# Mutating a nanobody against a Sphingobacteriaceae response regulatory domain

The target is a response regulatory domain-containing protein from Sphingobacteriaceae.

Target sequence: MAKRVLIVDDNELMIEVMTYILLGNGYEVAALSRIHEIFKIIKACRPDLVILDIADKSMDGRELCRLIKLNRATKNLRVIVCSENEEMEPLTSQKGAPDDVLHKPFGMNSLIRKVELQLAA

Starting nanobody, numbered sequentially along the chain: QVQLQESGGGLVQAGGSLRLSCAASGYSFDLNIYGWYRQAPGKEREFVAAIRRDGPARYADSVKGRFTISRDNAKNTVYLQMNSLKPEDTAVYYCAASRSYSYYATLYWGQGTQVTVSS

Predicted starting complex, target first:
């Protein structure tokens, strides 16, 4: 079965572009622009990987990742966080940390490579 | 069901031009991105160009400045103008278009058209 990626991003153009690229590379893709529905949508579509690209001032993508990783139902879900902050490092040893970080701006090849790495295991 | 039919491929000398077309038929009015992928022998399929219904266009770095994607919404057709062609552009070119359903999306593929650039 094809692996499924959930994109959570408040930028509609980014959703459409990332979706097109990932679909073309053989993944199933779901997308969500409103973070309040994320656990409902995770339960419904059962993704293998979530990409969080949240610029909303009300919720940090790192905090949402922590919620996913500490929730018994979703703790094993792979999470990539997109960040403009060059100081942000992958904190893979900390509880609730993302599995990888995708630094903005990112190209299509970087997106595909990081998704492949997270889903290869 | 959506069907995508490519045309315009062929043999061309290096430095030449070709124009590819992709006509969409069936339930195609709500396709949101049209684009092109290509696959050279022994290589993975790679993204070439894409365009939203209302723009903008996106291009792979390897074709930027040489290729132009455009669409005619009245004809449900997307075009790829390929200029300054190089032997490394030789590949089967596939039209691909996406449709979104609620929070899912699906990609439809054409049959492919061969482009061969001789030196």
């Amino acid at each position: 079965m094809a692996k499924r990626v959930l994109i959570v991003d408040d930028n509609e153009l980014m959703i459409e572009v990332m979706t097109y690229i990932l679909l073309g590379n053989g993944y199933e893709v779901a997308a969500l622009s409103r973070i309040h529905e994320i656990f409902k949508i995770i339960k419904a579509c059962r993704p293998d990987l979530v990409i969080l690209d949240i610029a909303d001032k009300s919720m940090d993508g790192r905090e949402l990742c922590r919620l996913i990783k500490l929730n018994r139902a979703t703790k094993n879900l792979r999470v990539i966080v997109c960040s403009e902050n060059e100081e942000m490092e992958p904190l893979t040893s900390q509880k609730g940390a993302p599995d990888d970080v995708l630094h903005k701006p990112f190209g299509m090849n970087s997106l595909i490579r990081k998704v492949e790495l997270q889903l290869a295991a | 069901q959506v069907q995508l039919q490519e045309s315009g491929g062929g043999l061309v000398q290096a430095g030449g031009s070709l124009r590819l077309s992709c006509a969409a038929s069936g339930y195609s009015f709500d396709l949101n991105i049209y684009g092109w992928y290509r696959q050279a022998p022994g290589k993975e399929r790679e993204f070439v160009a894409a365009i939203r219904r209302d723009g903008p266009a996106r291009y792979a770095d390897s074709v930027k400045g040489r290729f132009t994607i455009s669409r005619d919404n009245a004809k449900n057709t997307v075009y790829l103008q390929m200029n300054s062609l190089k032997p490394e552009d030789t590949a089967v070119y596939y039209c691909a278009a996406s449709r979104s359903y609620s929070y899912y999306a699906t990609l439809y593929w054409g049959q492919g058209t061969q482009v061969t650039v001789s030196s």

Every structure here is predicted, and every verdict on binding comes from scoring those modelled interfaces rather than from measurement.

## Trial 1: R52L and Y104W

With R52L in CDR2 and Y104W in CDR3, predicted affinity rises, and the pair is carried forward. Leucine gives up the arginine's salt bridge to target E16 but lies against both L13 and E16. Tryptophan keeps the tyrosine's contacts with target A30 and C45 and extends to R4, E28 and V29. The broader ring plausibly supplies the gain, though neither mutation is tested alone.

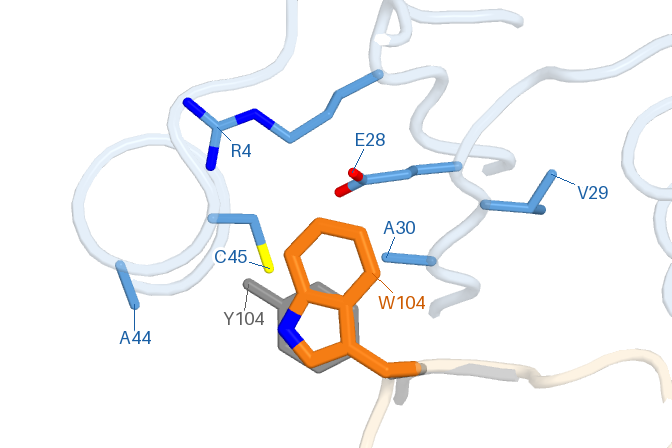
Y104W beside target R4, E28, V29, A30 and C45, with the old side chain gray, the new one orange and target residues blue. The close-ups each come from a single predicted structure, whose polar contacts are dashed; the discussion ignores those that don't recur across predictions.

## Trial 2: Y34F and Y103T

Y34F in CDR1 with Y103T in CDR3 scores far below the incumbent. Binder Y34 only grazes target Y20, whereas Y103 pairs its backbone with target A31, rests on L32 and I41, and hydrogen-bonds to E37. The variant cannot be placed reliably. Threonine's short reach is the likelier cause, but the hydroxyl lost at 34 may also matter.

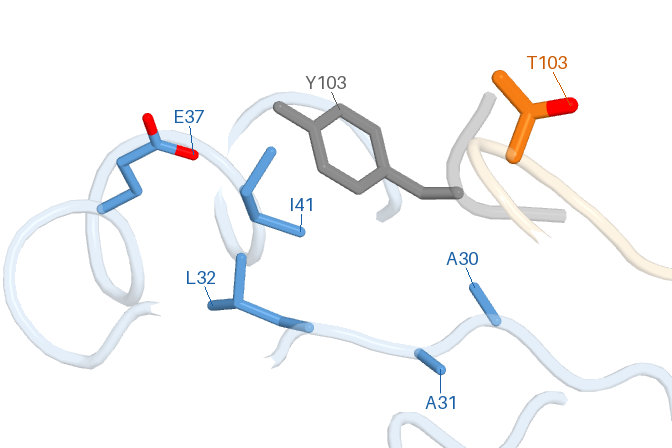
Y103T with target A31, L32, E37 and I41.

## Trial 3: I33L, S98R and Y103K

Combining I33L, S98R and Y103K ranks far worse. In the incumbent, I33 sits against target Y20, S98 brushes Y20 and L23, and Y103 covers target L32 and I41. No dependable binding mode emerges for the variant. Long cationic side chains may suit these largely nonpolar surroundings poorly, although the mutations cannot be separated.

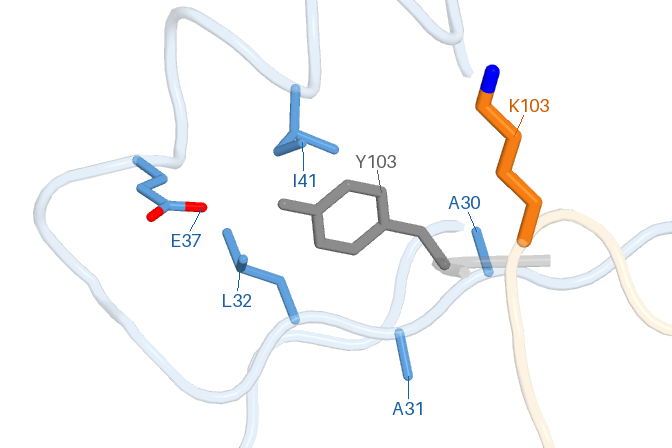
Y103K with target A31, L32, E37 and I41.

## Trial 4: N32R and R58D

Predicted affinity falls with N32R in CDR1 and R58D in CDR2. R32 turns a marginal contact with target E16 into a salt bridge, and binder I33 picks up target V17. Position 58 stays loosely engaged, skimming target V17 and M108 instead of L13 and V17. The cost of bringing a carboxylate near that hydrophobic patch may outweigh the new bridge.

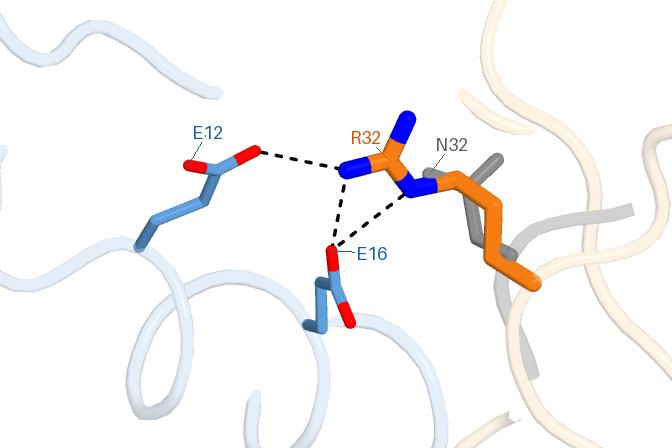
N32R with target E12 and E16.

## Trial 5: I33L, S98T and T106S

The set I33L, S98T and T106S is computed to be strongly unfavorable. L33 adds target E16 to the isoleucine's contact with Y20. T98 hydrogen-bonds to target E16 and presses on Y20, which serine only brushed, while position 106 remains at the fringe of target L23. The interface looks richer, so the contacts do not explain the loss.

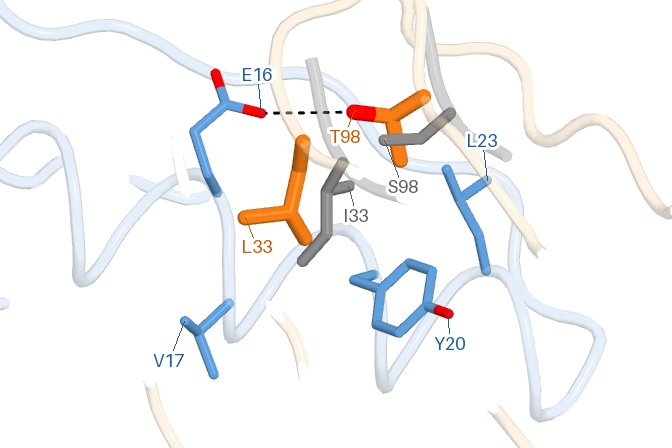
I33L and S98T among target E16, V17, Y20 and L23.

## Trial 6: A96M

On its own, A96M at the base of CDR3 scores far below the incumbent. The alanine's backbone hydrogen-bonds to target Y20, and with methionine there is no convincing model of the complex. A backbone bond does not require alanine as such, so the likely problem is room: a long side chain may occupy space the target tyrosine needs.

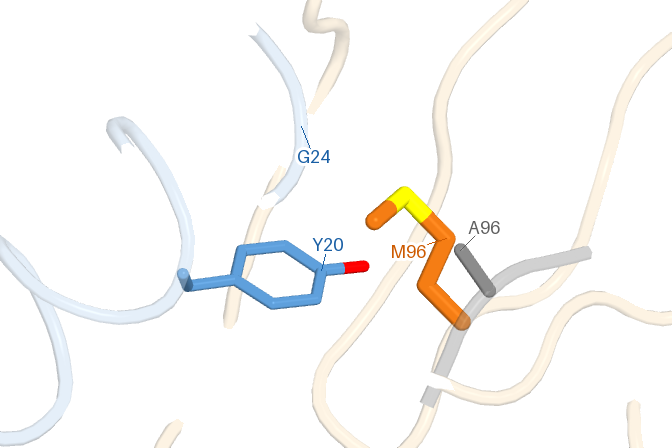
A96M with target Y20 and G24.

## Trial 7: A50V

A50V in CDR2 ranks worse. Valine contacts target Y20 just as alanine does, and binder A105 even gains a contact with target L23. These contacts offer no clear reason for the drop, though a branched side chain may crowd an already snug fit around the ring.

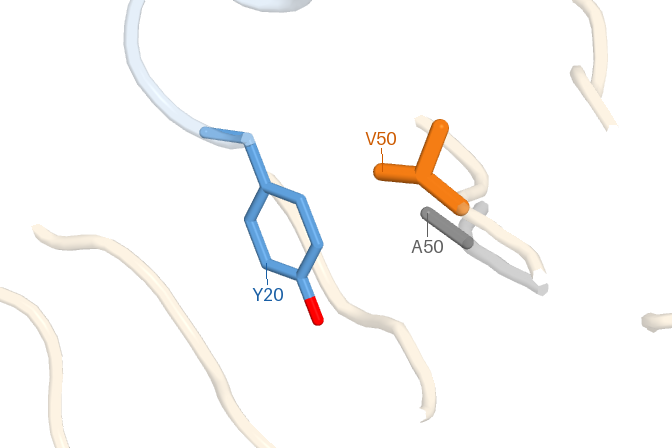
A50V with target Y20.

## Trial 8: S28T, R58E and Y101R

For S28T, R58E and Y101R together, predicted affinity is much lower. Neither S28 nor Y101 of the binder touches the target consistently, and R58 only skims target L13 and V17. The variant's placement is uncertain, leaving the cause open. An acid at 58 again accompanies a loss, but altered loop conformations are also possible.

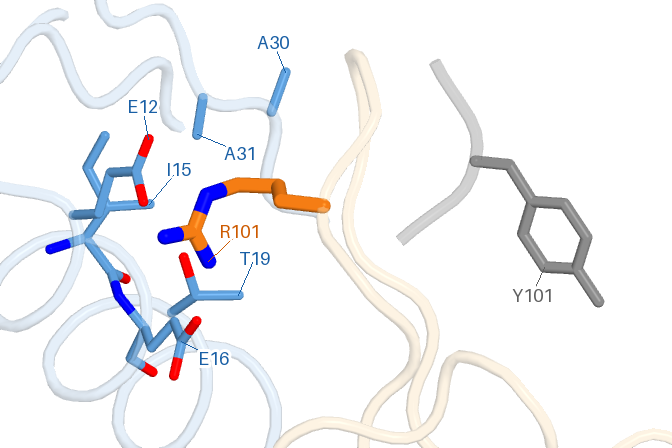
Y101R, overlaid on the incumbent's pose, with target E12, I15, E16 and T19.

## Trial 9: G35M

G35M in CDR1 makes predicted affinity fall steeply. Like binder A96, G35 hydrogen-bonds through its backbone to target Y20, and methionine again leaves no trustworthy complex. The absence of a side chain is probably what lets the tyrosine approach the backbone.

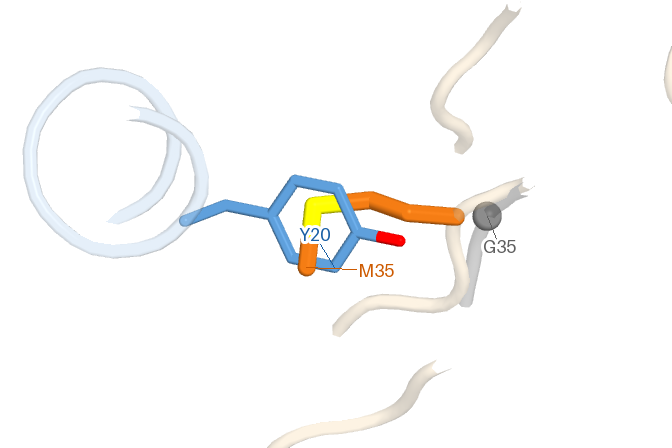
G35M, overlaid on the incumbent's pose, with target Y20.

## Trial 10: A96V

The single mutation A96V scores below the incumbent. Valine preserves the backbone hydrogen bond to target Y20 and also presses against that residue. Alanine ranks ahead of valine, and methionine is more damaging still, which suggests a tight space where extra contact amounts to crowding.

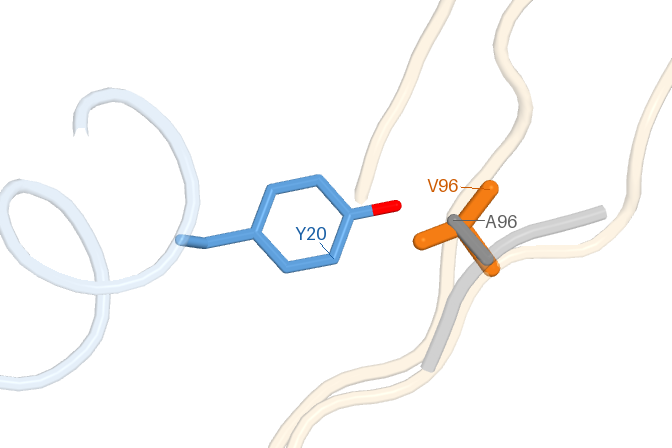
A96V with target Y20.

## Trial 11: G35Y, L52D and Y103H

Together, G35Y, L52D and Y103H rank far worse. The variant has no reliable docking geometry, so only the old contacts guide us. Tyrosine adds bulk where glycine receives target Y20, aspartate puts negative charge beside target L13 and E16, and histidine offers less nonpolar surface to target L32 and I41. Any of these could hurt.

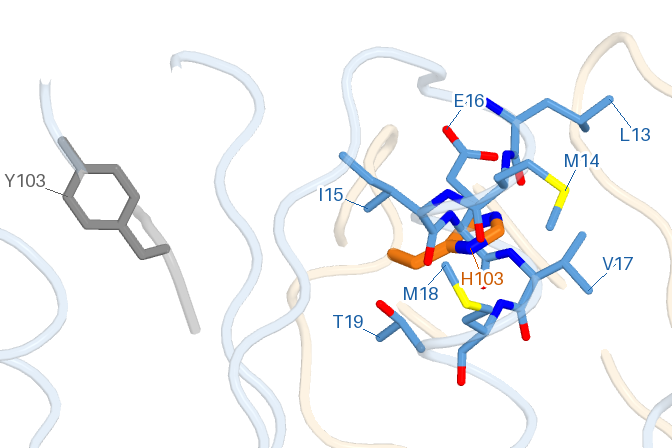
Y103H, overlaid on the incumbent's pose, with target residues L13 through T19.

## Trial 12: N32R, R58Y and S100R

With N32R, R58Y and S100R, predicted affinity rises sharply, and this design becomes the incumbent. R32 lies along target E16 and forms a salt bridge where asparagine hardly reached. Y58 settles on target V17 and M108, replacing the arginine's glancing contacts. In CDR3, where S100 had no stable partner, R100 bridges to target E12 and E16 and touches I15.

The chemistry looks well matched, with cations at the acidic part of the helix and a ring on the hydrophobic patch. N32R also appeared in the losing trial 4, so its salt bridge does not guarantee a gain, and the credit belongs to the set.

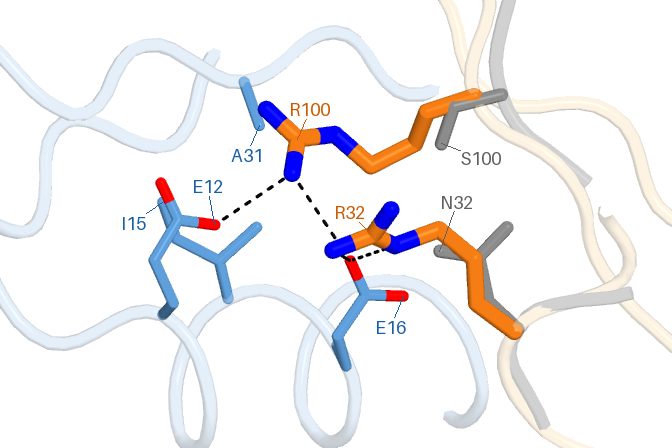
S100R and N32R with target E12, I15, E16 and A31.

## Trial 13: A105K and L107F

The CDR3 pair A105K and L107F is computed to be highly unfavorable. K105 retains the alanine's backbone bond to target V29, contacts T19, L23 and V29, and forms a salt bridge with E16. F107 adds target G24 to the leucine's Y20 and L23. Meanwhile binder R100 loses target I15 and its bridge to E16. The lysine may be displacing a better-placed arginine, though the bulkier phenylalanine could share the blame.

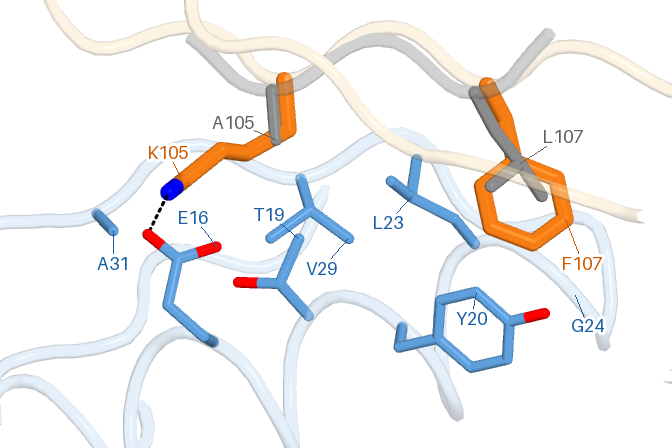
A105K and L107F with target E16, T19, Y20, L23, G24 and V29.

## Trial 14: R32V and Y103W

Predicted affinity is lower with R32V and Y103W. Valine still touches target E16 but cannot form the salt bridge. W103 keeps the backbone bond to target A31 and the contact with I41, and adds A30. Elsewhere, binder L52 loses target L13, and binder R100 loses target I15. Since tryptophan preserves the tyrosine's contacts, the missing charge is the stronger suspect.

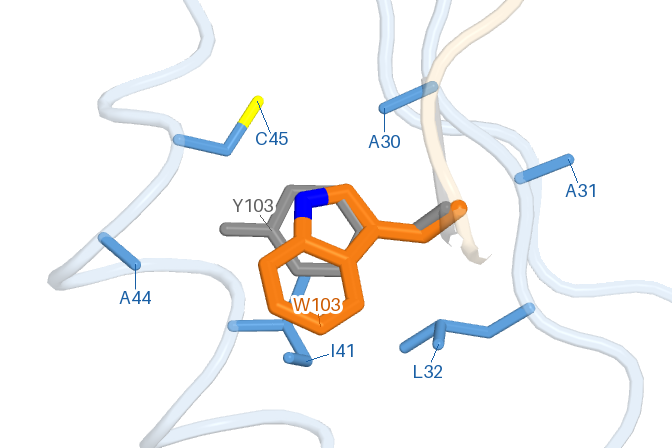
Y103W with target A30, A31 and I41.

## Trial 15: I33L

Made alone, I33L scores above the incumbent and is kept. Isoleucine contacts only target Y20, whereas leucine spans E16, V17 and Y20, perhaps because branching farther from the backbone fits the helix better. That apparently offsets the packing that binder L52, Y58 and A96 lose with target L13, M108 and Y20, respectively. The losses in trials 3 and 5 therefore probably reflect the accompanying mutations or the earlier background.

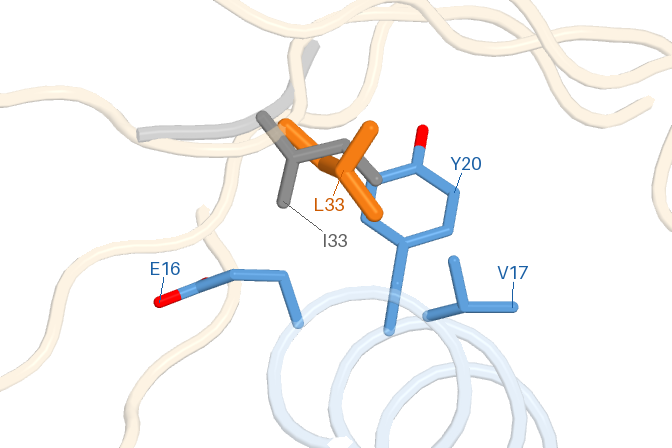
I33L with target E16, V17 and Y20.

## Trial 16: Y58E and S98T

Y58E with S98T ranks worse. Glutamate retains the tyrosine's contact with target V17, and threonine bears more firmly than serine on Y20. Binder L52 and A96 regain target L13 and Y20, while binder R100 trades its salt bridge with target E12 for a hydrogen bond to T19. Either that trade or an acid on a nonpolar surface could account for the decline, as could crowding at 98.

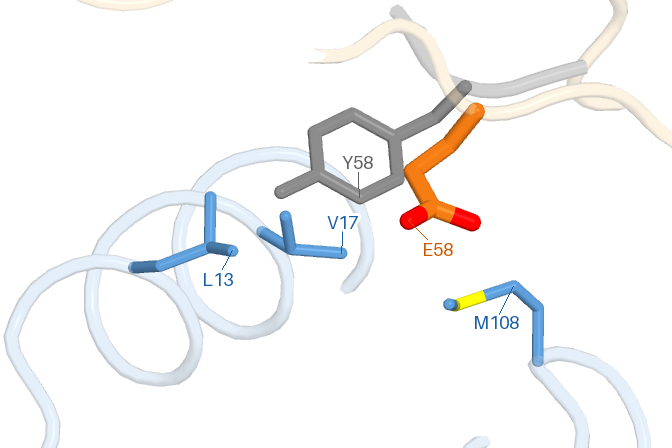
Y58E with target L13, V17 and M108.

## Trial 17: W104P

Predicted affinity falls a long way with W104P. Tryptophan covers target R4, V29, A30 and C45, while proline makes no lasting contact. Binder Y103 also loses target I41 and its backbone bond to A31, and binder R100 loses its bridge to target E16. New packing by binder Y58, A96 and Y103 does not compensate. Proline likely both removes a broad surface and distorts the segment that pairs with the target strand.

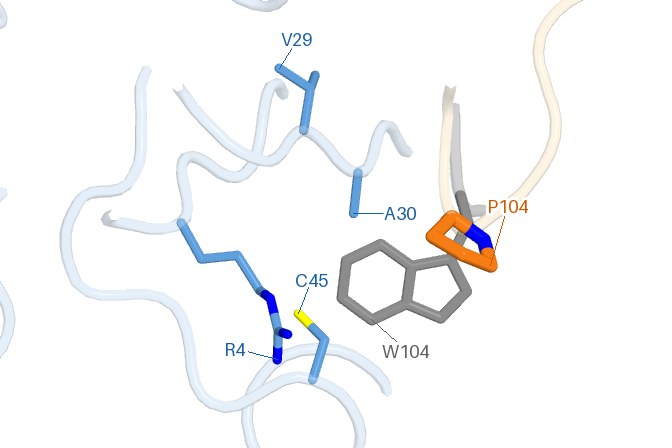
W104P with target R4, V29, A30 and C45.

## Trial 18: Y103W

Y103W by itself ranks about level with the incumbent, so tyrosine stays. Tryptophan maintains the backbone bond to target A31 and the contact with I41, and reaches A30, A44 and C45 without a computed benefit. Either large aromatic seems adequate. This also points toward R32V as the liability in trial 14, although the background now includes I33L.

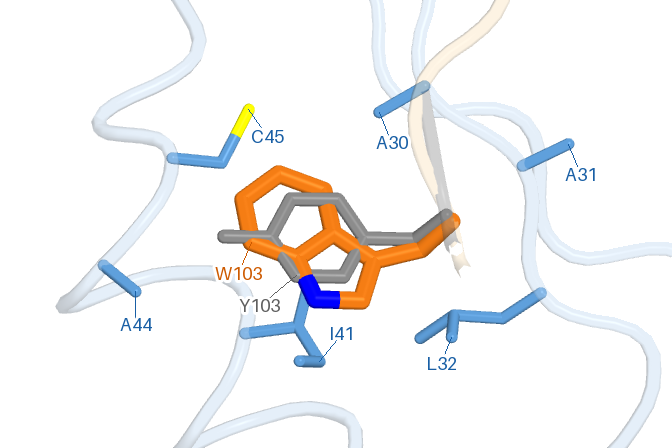
Y103W with target A30, A31, I41, A44 and C45.

## Trial 19: L33F, S98T and R99T

The combination of L33F, S98T and R99T scores far below the incumbent. Phenylalanine meets the same target residues as leucine, E16, V17 and Y20. T98 closes in on target Y20, and position 99 has no persistent contact before or after. The contacts do not account for so large a drop, though added bulk around Y20 or a change in CDR3 shape might.

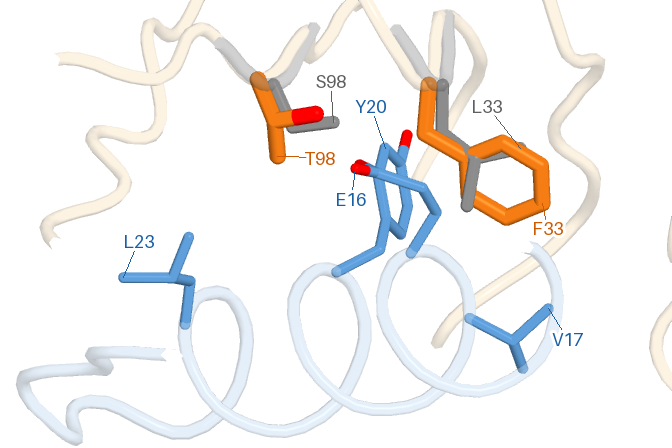
L33F and S98T with target E16, V17, Y20 and L23.

## The final design: N32R, I33L, R52L, R58Y, S100R and Y104W

The best design is the one from trial 15, which also carries the mutations of trials 1 and 12. Its predicted affinity is far higher than the starting nanobody's, and its interface is modelled with confidence.

Final sequence: QVQLQESGGGLVQAGGSLRLSCAASGYSFDLRLYGWYRQAPGKEREFVAAILRDGPAYYADSVKGRFTISRDNAKNTVYLQMNSLKPEDTAVYYCAASRRYSYWATLYWGQGTQVTVSS

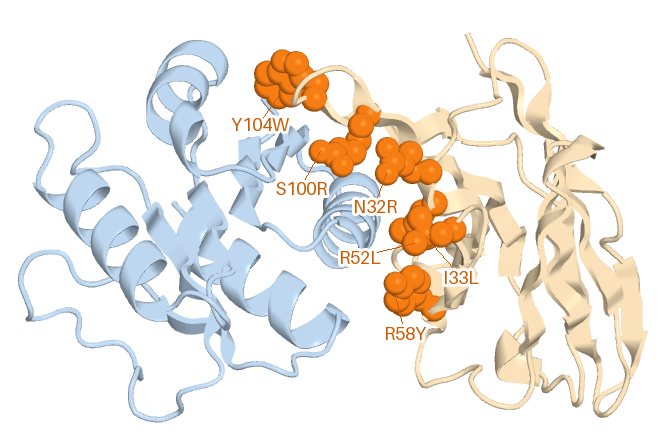
The whole final complex, with the target pale blue, the binder pale orange and side chains that differ from the start as orange spheres.

## What this target wants from a binder

The predictions favor a close-fitting pocket for target Y20. Binder G35 and A96 hydrogen-bond to it through their backbones and, like A50, do best left small. L33, L107 and the framework residues Y37 and F47 complete the surround, with W109 against target G24. Leucine is preferred to isoleucine at 33.

Along the target strand, the models favor backbone pairing of binder residues 103 and 105 with target A31 and V29. Tyrosine or tryptophan serves at 103, and tryptophan gives broad coverage at 104.

On the helix, the best-ranked design presents arginines at 32 and 100 to the acidic patch of target E12 and E16, with leucine nearby at 52 and tyrosine at 58 against target V17. These arrived in combinations, so their individual contributions are inferred.

The predictions argue most directly against bulk at binder positions 35, 50 and 96 and proline at 104. Acids at 58, threonine or arginine at 98, threonine, lysine or histidine at 103, and A105K with L107F appear only in losing combinations and deserve caution. Extra contacts alone are a poor guide to predicted affinity, especially around target Y20.